# Reshaping a nanobody against a Porticoccus Ig-like protein

The target, a bacterial Ig-like domain-containing protein from Porticoccus sp., possibly a single domain of it: MTASAGTTTTTIDKRSGTLNNLQVWEKITVFSIISGDTTGAATVLLNGIIQKIIVKITDFTTGDGSVDVSLTDNGDNTIFSVTNLADPATHVFSVSESIASEVNIILGFTDPTAAETVTVTLRGI

The starting nanobody: QVQLQESGGGLVQSGGSLRLSCAASRNDVKFPSMGWYRQAPGNQRELVASITRSGSTYYVDSVKGRFTISRDIAENTVYLQMNSLNPEDTAVYYCKGSSVRRGILEDYWGKGTQVTVSS

Computed backbone of the complex, before any changes:
Amino acid sequence: MTASAGTTTTTIDKRSGTLNNLQVWEKITVFSIISGDTTGAATVLLNGIIQKIIVKITDFTTGDGSVDVSLTDNGDNTIFSVTNLADPATHVFSVSESIASEVNIILGFTDPTAAETVTVTLRGI
Amino acid sequence: QVQLQESGGGLVQSGGSLRLSCAASRNDVKFPSMGWYRQAPGNQRELVASITRSGSTYYVDSVKGRFTISRDIAENTVYLQMNSLNPEDTAVYYCKGSSVRRGILEDYWGKGTQVTVSS
């Protein structure tokens, strides 16, 4: 994973495919954001169909924070984009995006005045 | 390569106004956020105001109500309108943008523009 201006911790891949179950995977990217940061980025390797994008944003201690989230593919095509996500909250989006390469997760945000976490979970088959 | 260039700094009397501009040398470089930072002598560079591509803004408490950040996405330019200036606003003001290429975050800083507020 390529780290952003803030510290990023990635928890990798769970894939479940057994009798009577669809094969499902999940990739979790955690952005640890510090004061003074305005942009975050990470790259996730994917081979499948993204069906859910889950964005969890922790509470800003002092500011009017908002988070813009976009995903691009290796060709710099925007495959997902949302703006002005509120905090604290968990946001769930249903999509259907076939990916056989790297996906770039790009965050644009105002300055959280304290440490904050944005967690982007990609789930699919 | 993209370069950021500030303009609009100068000397102004207390209570006056200045408008800073920061233009990117290329319109094809996207910045999810852009910001204005300032550095007074002997201090660390601090964030003054920032703005996302969607228009969400942040201001440090000492400038709220006096400064307004805006950007022109088409011209890849960010502005800082500074009103009711006081001597404590004296600093070199820097424009910053960060871009992402192939998952790599690169920071771009302008060379800075001096703002001096006389009493």

The site lay across target strands rich in small and hydrophobic residues, including Thr39, Gly40, Ala41, Ile106 and Phe109, edged by polar residues such as Ser66, Asp68, Asn84 and Asp111. All three of the nanobody's binding loops, CDR1 to CDR3, reached it. Numbering runs sequentially along each chain, without an antibody scheme, and every swap was made in the nanobody. All structures and binding outcomes here were computed, and none was measured.

## 1. S54Y + Y58K

This design was predicted to bind worse than the start. In CDR2, Ser54 had hydrogen-bonded to target Asp68, while Tyr58 lay against target Thr110, Asp111 and Thr113. The variant could not be placed reliably, so crowding at 54 and loss of the ring at 58 were only possible explanations.

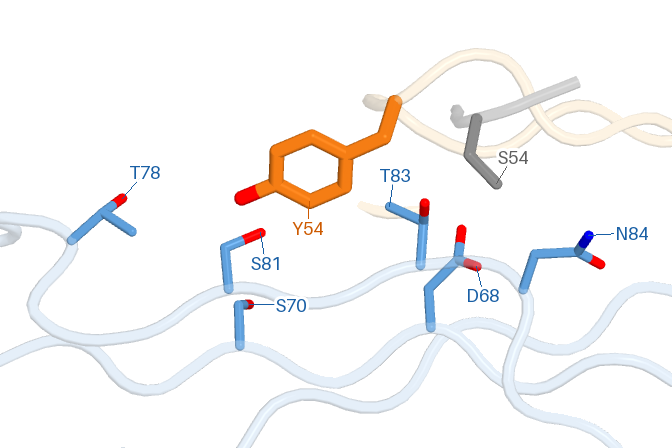
S54Y near target Asp68, Thr83 and Asn84, with the old side chain gray, the new one orange and target residues blue. In every panel, a dashed line is a polar contact in that particular model; only those that persist from model to model count as bonds in the text.

## 2. Y58F + R102A

Predicted affinity decreased. Phe58 kept the ring but lacked tyrosine's hydroxyl, and Ala102 replaced a CDR3 arginine that only grazed target Thr43 and Asn104. No dependable binding mode emerged to show which loss mattered.

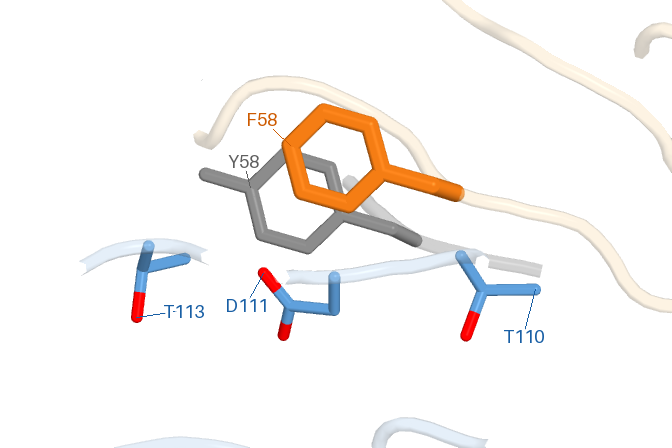
Y58F beside target Thr110, Asp111 and Thr113.

## 3. S33T + Y58L

The result was a poorer predicted binder. In CDR1, Ser33 had hydrogen-bonded to the backbone of target Thr38. Threonine added a methyl group there, while leucine removed the flat ring at 58. The variant's position was too uncertain to read new contacts.

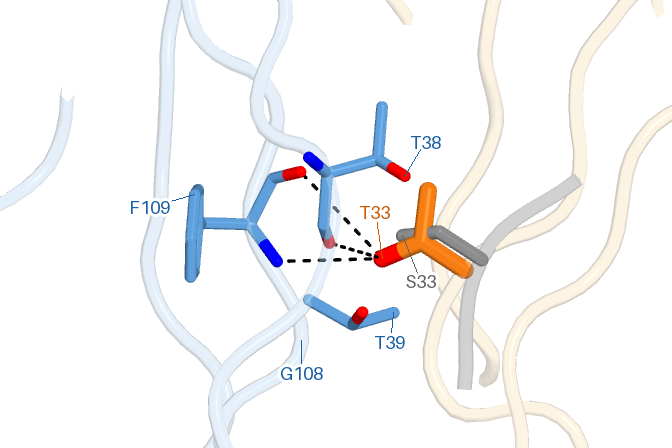
S33T with target Thr38, Thr39 and Phe109.

## 4. T52L + L105I

This pair was predicted to bind better and became the running best. In CDR2, Thr52 had rested on target Phe109, whereas the longer, greasier Leu52 also reached Asp68, Gly108 and Thr110. In CDR3, Ile105 gave up leucine's contact with target Ala5 and covered Thr39, Gly40 and Ala41.

Small target residues leave room for a side chain to lie close against a strand, so either swap could have improved packing. Binder Arg102 also gained a backbone hydrogen bond to target Thr43, although Ser33 and Tyr37 lost their bonds to the target's backbone.

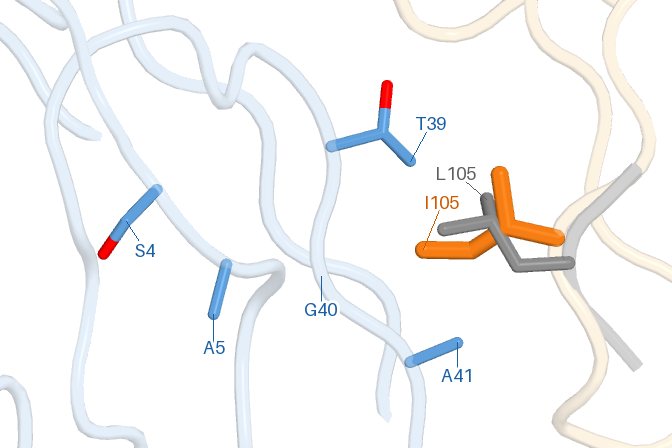
L105I by target Ala5, Thr39, Gly40 and Ala41.

## 5. S33A + I105L

Against the new running best, predicted affinity decreased. Ala33 still touched target Thr38 but could not make serine's hydrogen bonds to Thr38 and Thr39. Leu105 held target Thr39 while losing Gly40 and Ala41. Either loss could have been responsible.

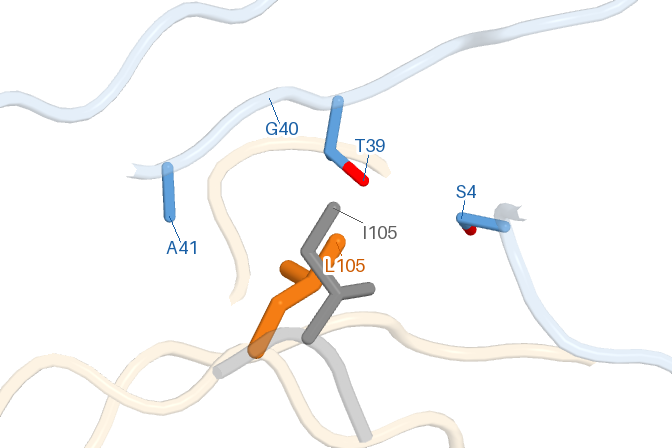
I105L over target Thr39, Gly40 and Ala41.

## 6. S56K + Y58W

These CDR2 swaps made a poorer predicted binder. Lys56 traded serine's hydrogen bond to target Ser66 for packing against Ser66 and Thr110. Trp58 kept target Thr110 and bonded to the Asp111 backbone, but lost Pro112 and Thr113. The added bulk apparently did not repay those losses.

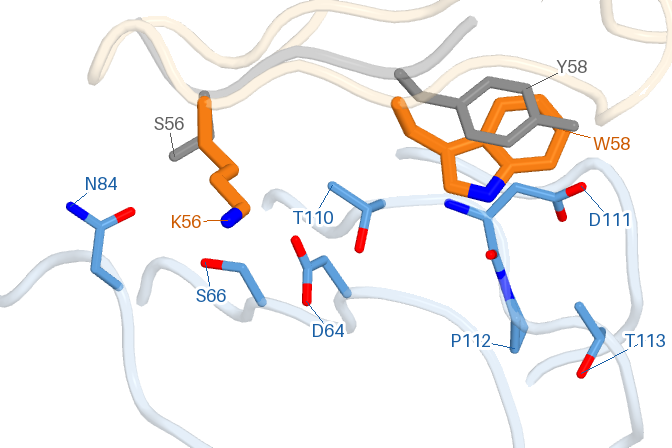
S56K and Y58W among target Ser66, Thr110, Asp111 and Pro112.

## 7. S54N + Y58Q

The design was predicted to bind worse. Asn54 preserved serine's hydrogen bond to target Asp68. Gln58 bonded to the backbone of target Asp111 but abandoned the ring's packing against Thr110, Pro112 and Thr113, a plausible cost. Binder Ile105 also slipped off target Ala41.

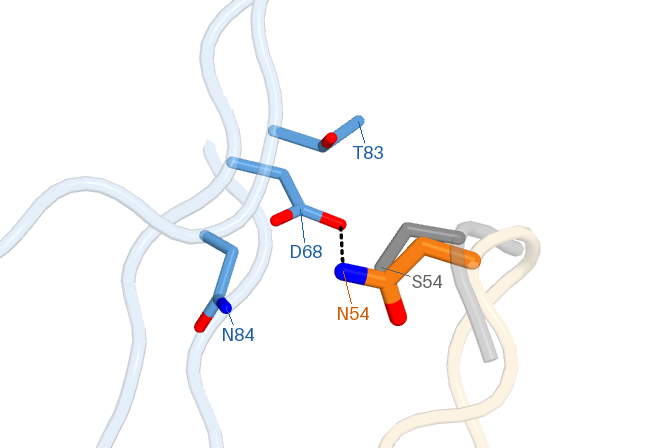
S54N next to target Asp68, Thr83 and Asn84.

## 8. S33N + T57H

Predicted affinity increased, making this the running best. Ser33 had hydrogen-bonded to target Thr38 and Thr39. The longer Asn33 leaned on Thr38 and bonded to the backbone of target Phe109, linking separate stretches of the chain. Binder Ser98 gained a bond to target Thr38, while Ser56 lost its bond to target Ser66.

In CDR2, His57 only brushed target Thr110, as threonine had. The contacts therefore pointed toward Asn33, though the swaps were not tested apart.

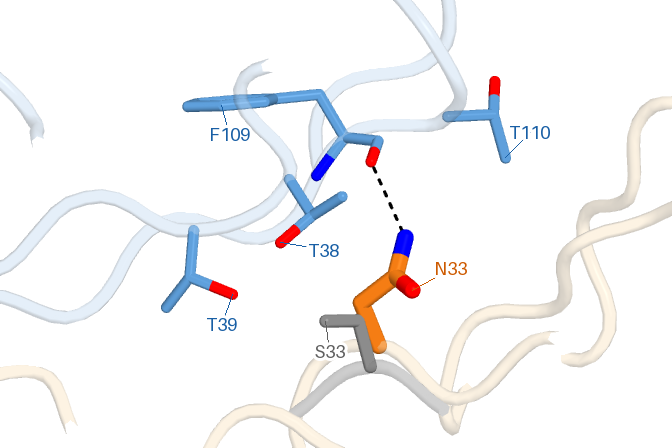
S33N with target Thr38, Thr39 and Phe109.

## 9. N33S + D107T

This was a poorer predicted binder. Ser33 regained its bonds to target Thr38 and Thr39, but the link to the Phe109 backbone vanished, as did binder Ser98's bond to Thr38. In CDR3, Asp107 had skimmed the target's N-terminus, and Thr107 made no lasting contact. This fitted a preference for Asn33 without proving it.

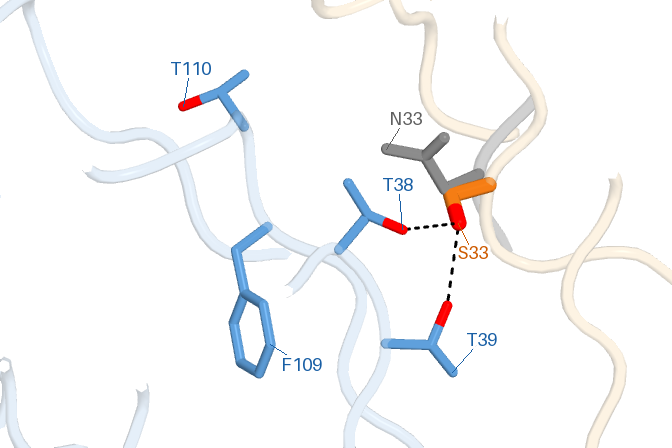
N33S near target Thr38, Thr39 and Phe109.

## 10. R102G + I105L

Predicted affinity decreased sharply. Leu105 retained only target Thr39, losing isoleucine's contacts with Ser4, Gly40 and Ala41, much as in design 5. Position 102 was marginal to the interface before and after, though glycine may have loosened CDR3.

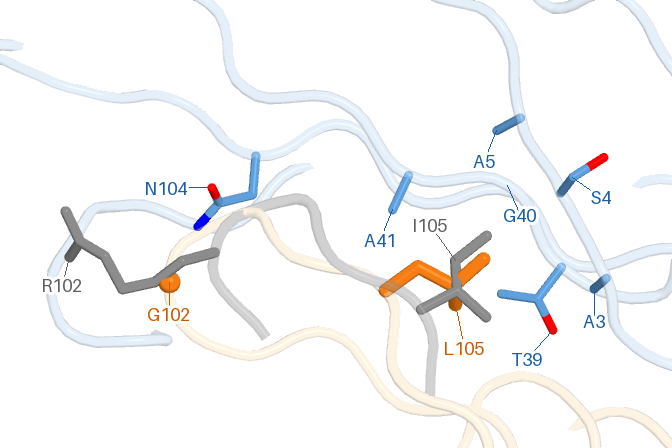
I105L and R102G with target Thr39, Gly40, Ala41 and Asn104.

## 11. S54R + S56T

This design was predicted to bind far worse, and its placement was unreliable. The serines had hydrogen-bonded to target Asp68 and Asn84, respectively. Arginine could in principle pair with Asp68, but both replacements were larger and may have crowded the CDR2 turn.

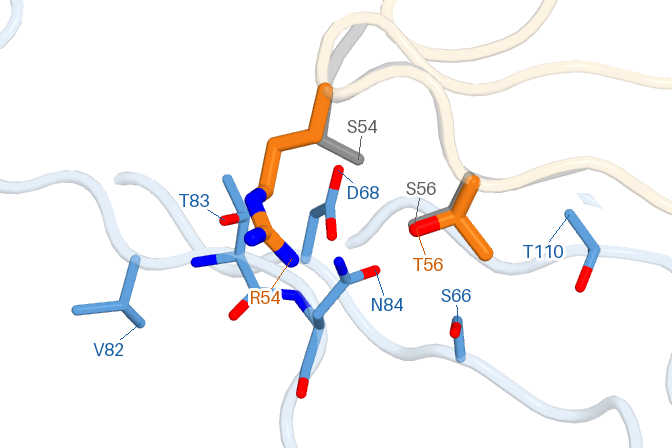
S54R and S56T laid onto the earlier design's pose, near target Asp68 and Asn84.

## 12. S98L + I104M + E106P + Y108D

These CDR3 swaps gave a much poorer predicted binder with no convincing arrangement on the target. Leu98 removed the hydroxyl that had bonded to target Thr38. Binder Ile104 had only grazed target Ala41, and binder Glu106 and Tyr108 had no stable contacts. Proline might have distorted the loop, but no single cause could be separated.

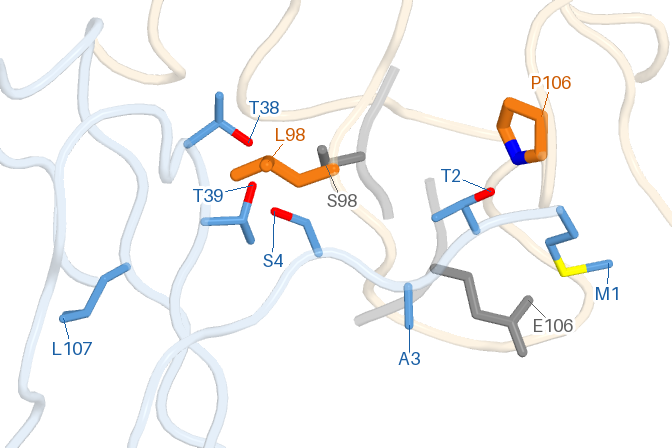
S98L and E106P laid onto the earlier design's pose, with target Met1, Thr38 and Thr39.

## 13. L52I + S54G + S56G + E106N

Predicted affinity increased, and this became the running best. Ile52 kept leucine's contacts with target Asp68, Gly108 and Phe109, and exchanged Thr110 for Ser66 and Val67. Where the serines had bonded to target Asp68 and Asn84, the CDR2 backbone took over: Gly54 bonded to both, Gly56 to Asn84, and neighboring Arg53 to Asp68.

Glycine takes little space and allows unusual backbone angles, which may have let the turn settle closer. Binder Asn106, like the glutamate before it, made no persistent contact. Binder Trp109 picked up target Met1, and Ile105 lost target Ser4. The gain belonged to the swaps as a group.

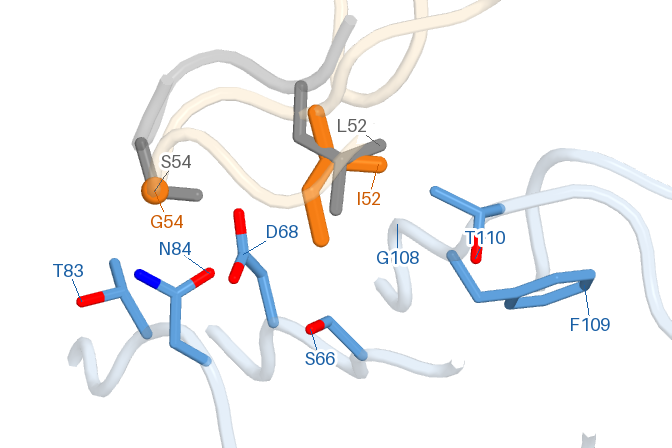
L52I and S54G among target Ser66, Asp68, Asn84 and Phe109.

## 14. I52M + R102Y

The pair was predicted to bind much worse. Flexible Met52 kept most of isoleucine's contacts but lost target Val67, and binder Arg53's backbone bond to target Asp68 disappeared. Tyr102 engaged target Asp76 through packing and a backbone bond, which arginine had not. The contacts did not fully explain so large a drop.

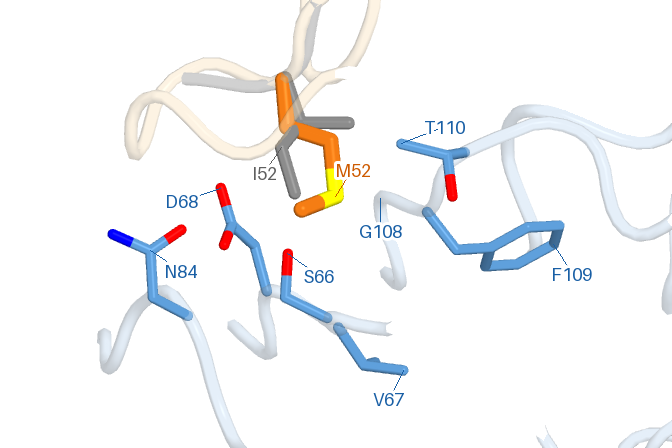
I52M against target Ser66, Val67, Asp68 and Phe109.

## 15. K30D + P32W + N33T + I105F

Predicted affinity decreased steeply, and no trustworthy complex emerged. In CDR1, Lys30 had bonded to target Thr78, Pro32 had nestled against target Thr39 and Ile106, and Asn33 had reached the target's Phe109 backbone. All were replaced, and the large rings at 32 and 105 may have been too bulky for the surface around target Thr39.

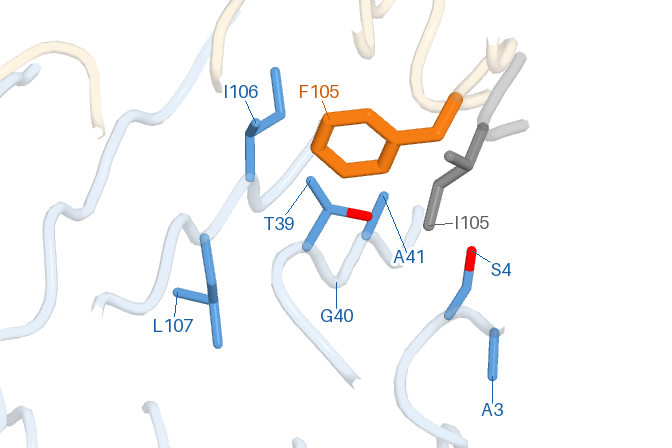
I105F by target Thr39, Gly40 and Ala41.

## 16. S50G + S98P

This was a far poorer predicted binder, with an unresolved position. Ser50 in CDR2 had lightly touched target Thr110 and Asp111, and Ser98 in CDR3 had brushed target Thr38 and Thr39. Such faint contacts explained little, though glycine and proline could each have altered a loop's base.

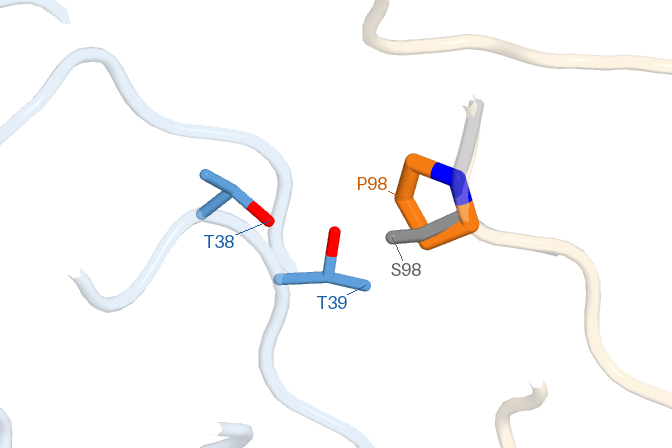
S98P laid onto the earlier design's pose, beside target Thr38 and Thr39.

## 17. V100M + R101N

The design was predicted to bind far worse and could not be docked with confidence. In CDR3, compact Val100 had fitted against target Ala41 and Ile106, where methionine may have been too long. Asn101 also removed a positive charge that had grazed target Asp76.

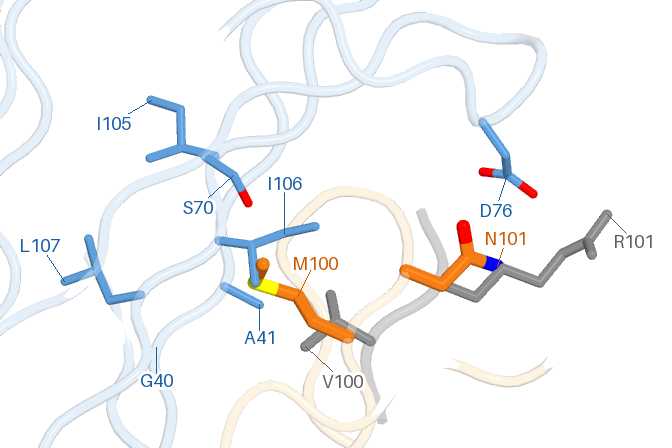
V100M and R101N laid onto the earlier design's pose, near target Ala41, Asp76 and Ile106.

## 18. S50A + I104M

Predicted affinity decreased greatly, leaving no credible binding mode. Binder Ser50 had made only glancing contact with target Thr110 and Asp111, and binder Ile104 with target Ala41. The contacts did not account for the result, although these residues may have supported their loops' shapes.

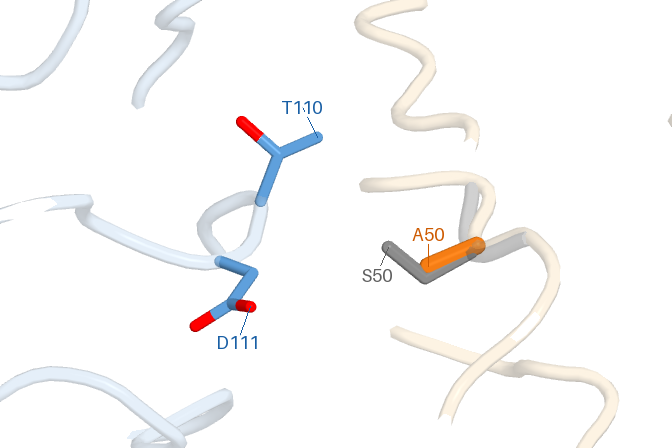
S50A laid onto the earlier design's pose, near target Thr110 and Asp111.

## The best design and what the target wants

Design 13 was the best overall: QVQLQESGGGLVQSGGSLRLSCAASRNDVKFPNMGWYRQAPGNQRELVASIIRGGGHYYVDSVKGRFTISRDIAENTVYLQMNSLNPEDTAVYYCKGSSVRRGIINDYWGKGTQVTVSS

It carried S33N, T52I, S54G, S56G, T57H, L105I and E106N, and was predicted to bind far better than the start, with moderate confidence in the modelled interface.

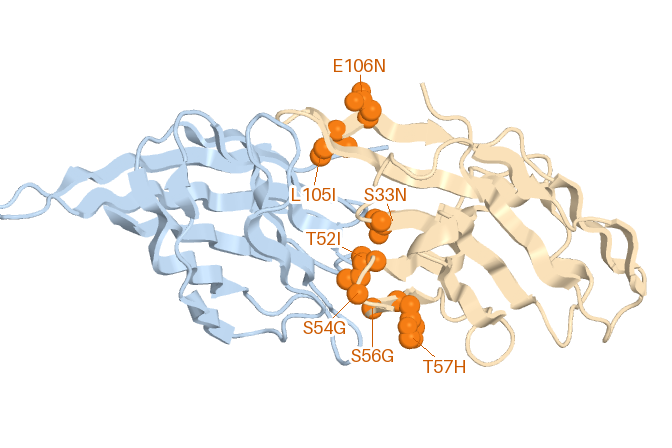
The final complex, with the target pale blue, the binder pale orange and side chains that differ from the start as orange spheres.

The predictions favored compact hydrophobic side chains against the target's strands: Ile52 across target Ser66 to Asp68, Gly108 and Phe109, and Ile105 over target Thr39 to Ala41, with binder Pro32 and Val100 retained against target Ile106. Around that core, they favored Asn33 reaching the target's Phe109 backbone, glycines at 54 and 56 offering their backbone to target Asp68 and Asn84, and Tyr58 beside target Thr110 and Asp111.

Swaps always came in groups, so each preference remained an inference. With that caution, the predictions argued against side chains larger than serine at 54 and 56, leucine or phenylalanine at 105, methionine at 52 or 100, and replacing Tyr58. They also discouraged treating binder Ser50, Ser98, Arg102 and Ile104 as spare positions: these had only faint side-chain contacts in the best design, yet every design that changed one was predicted to bind worse.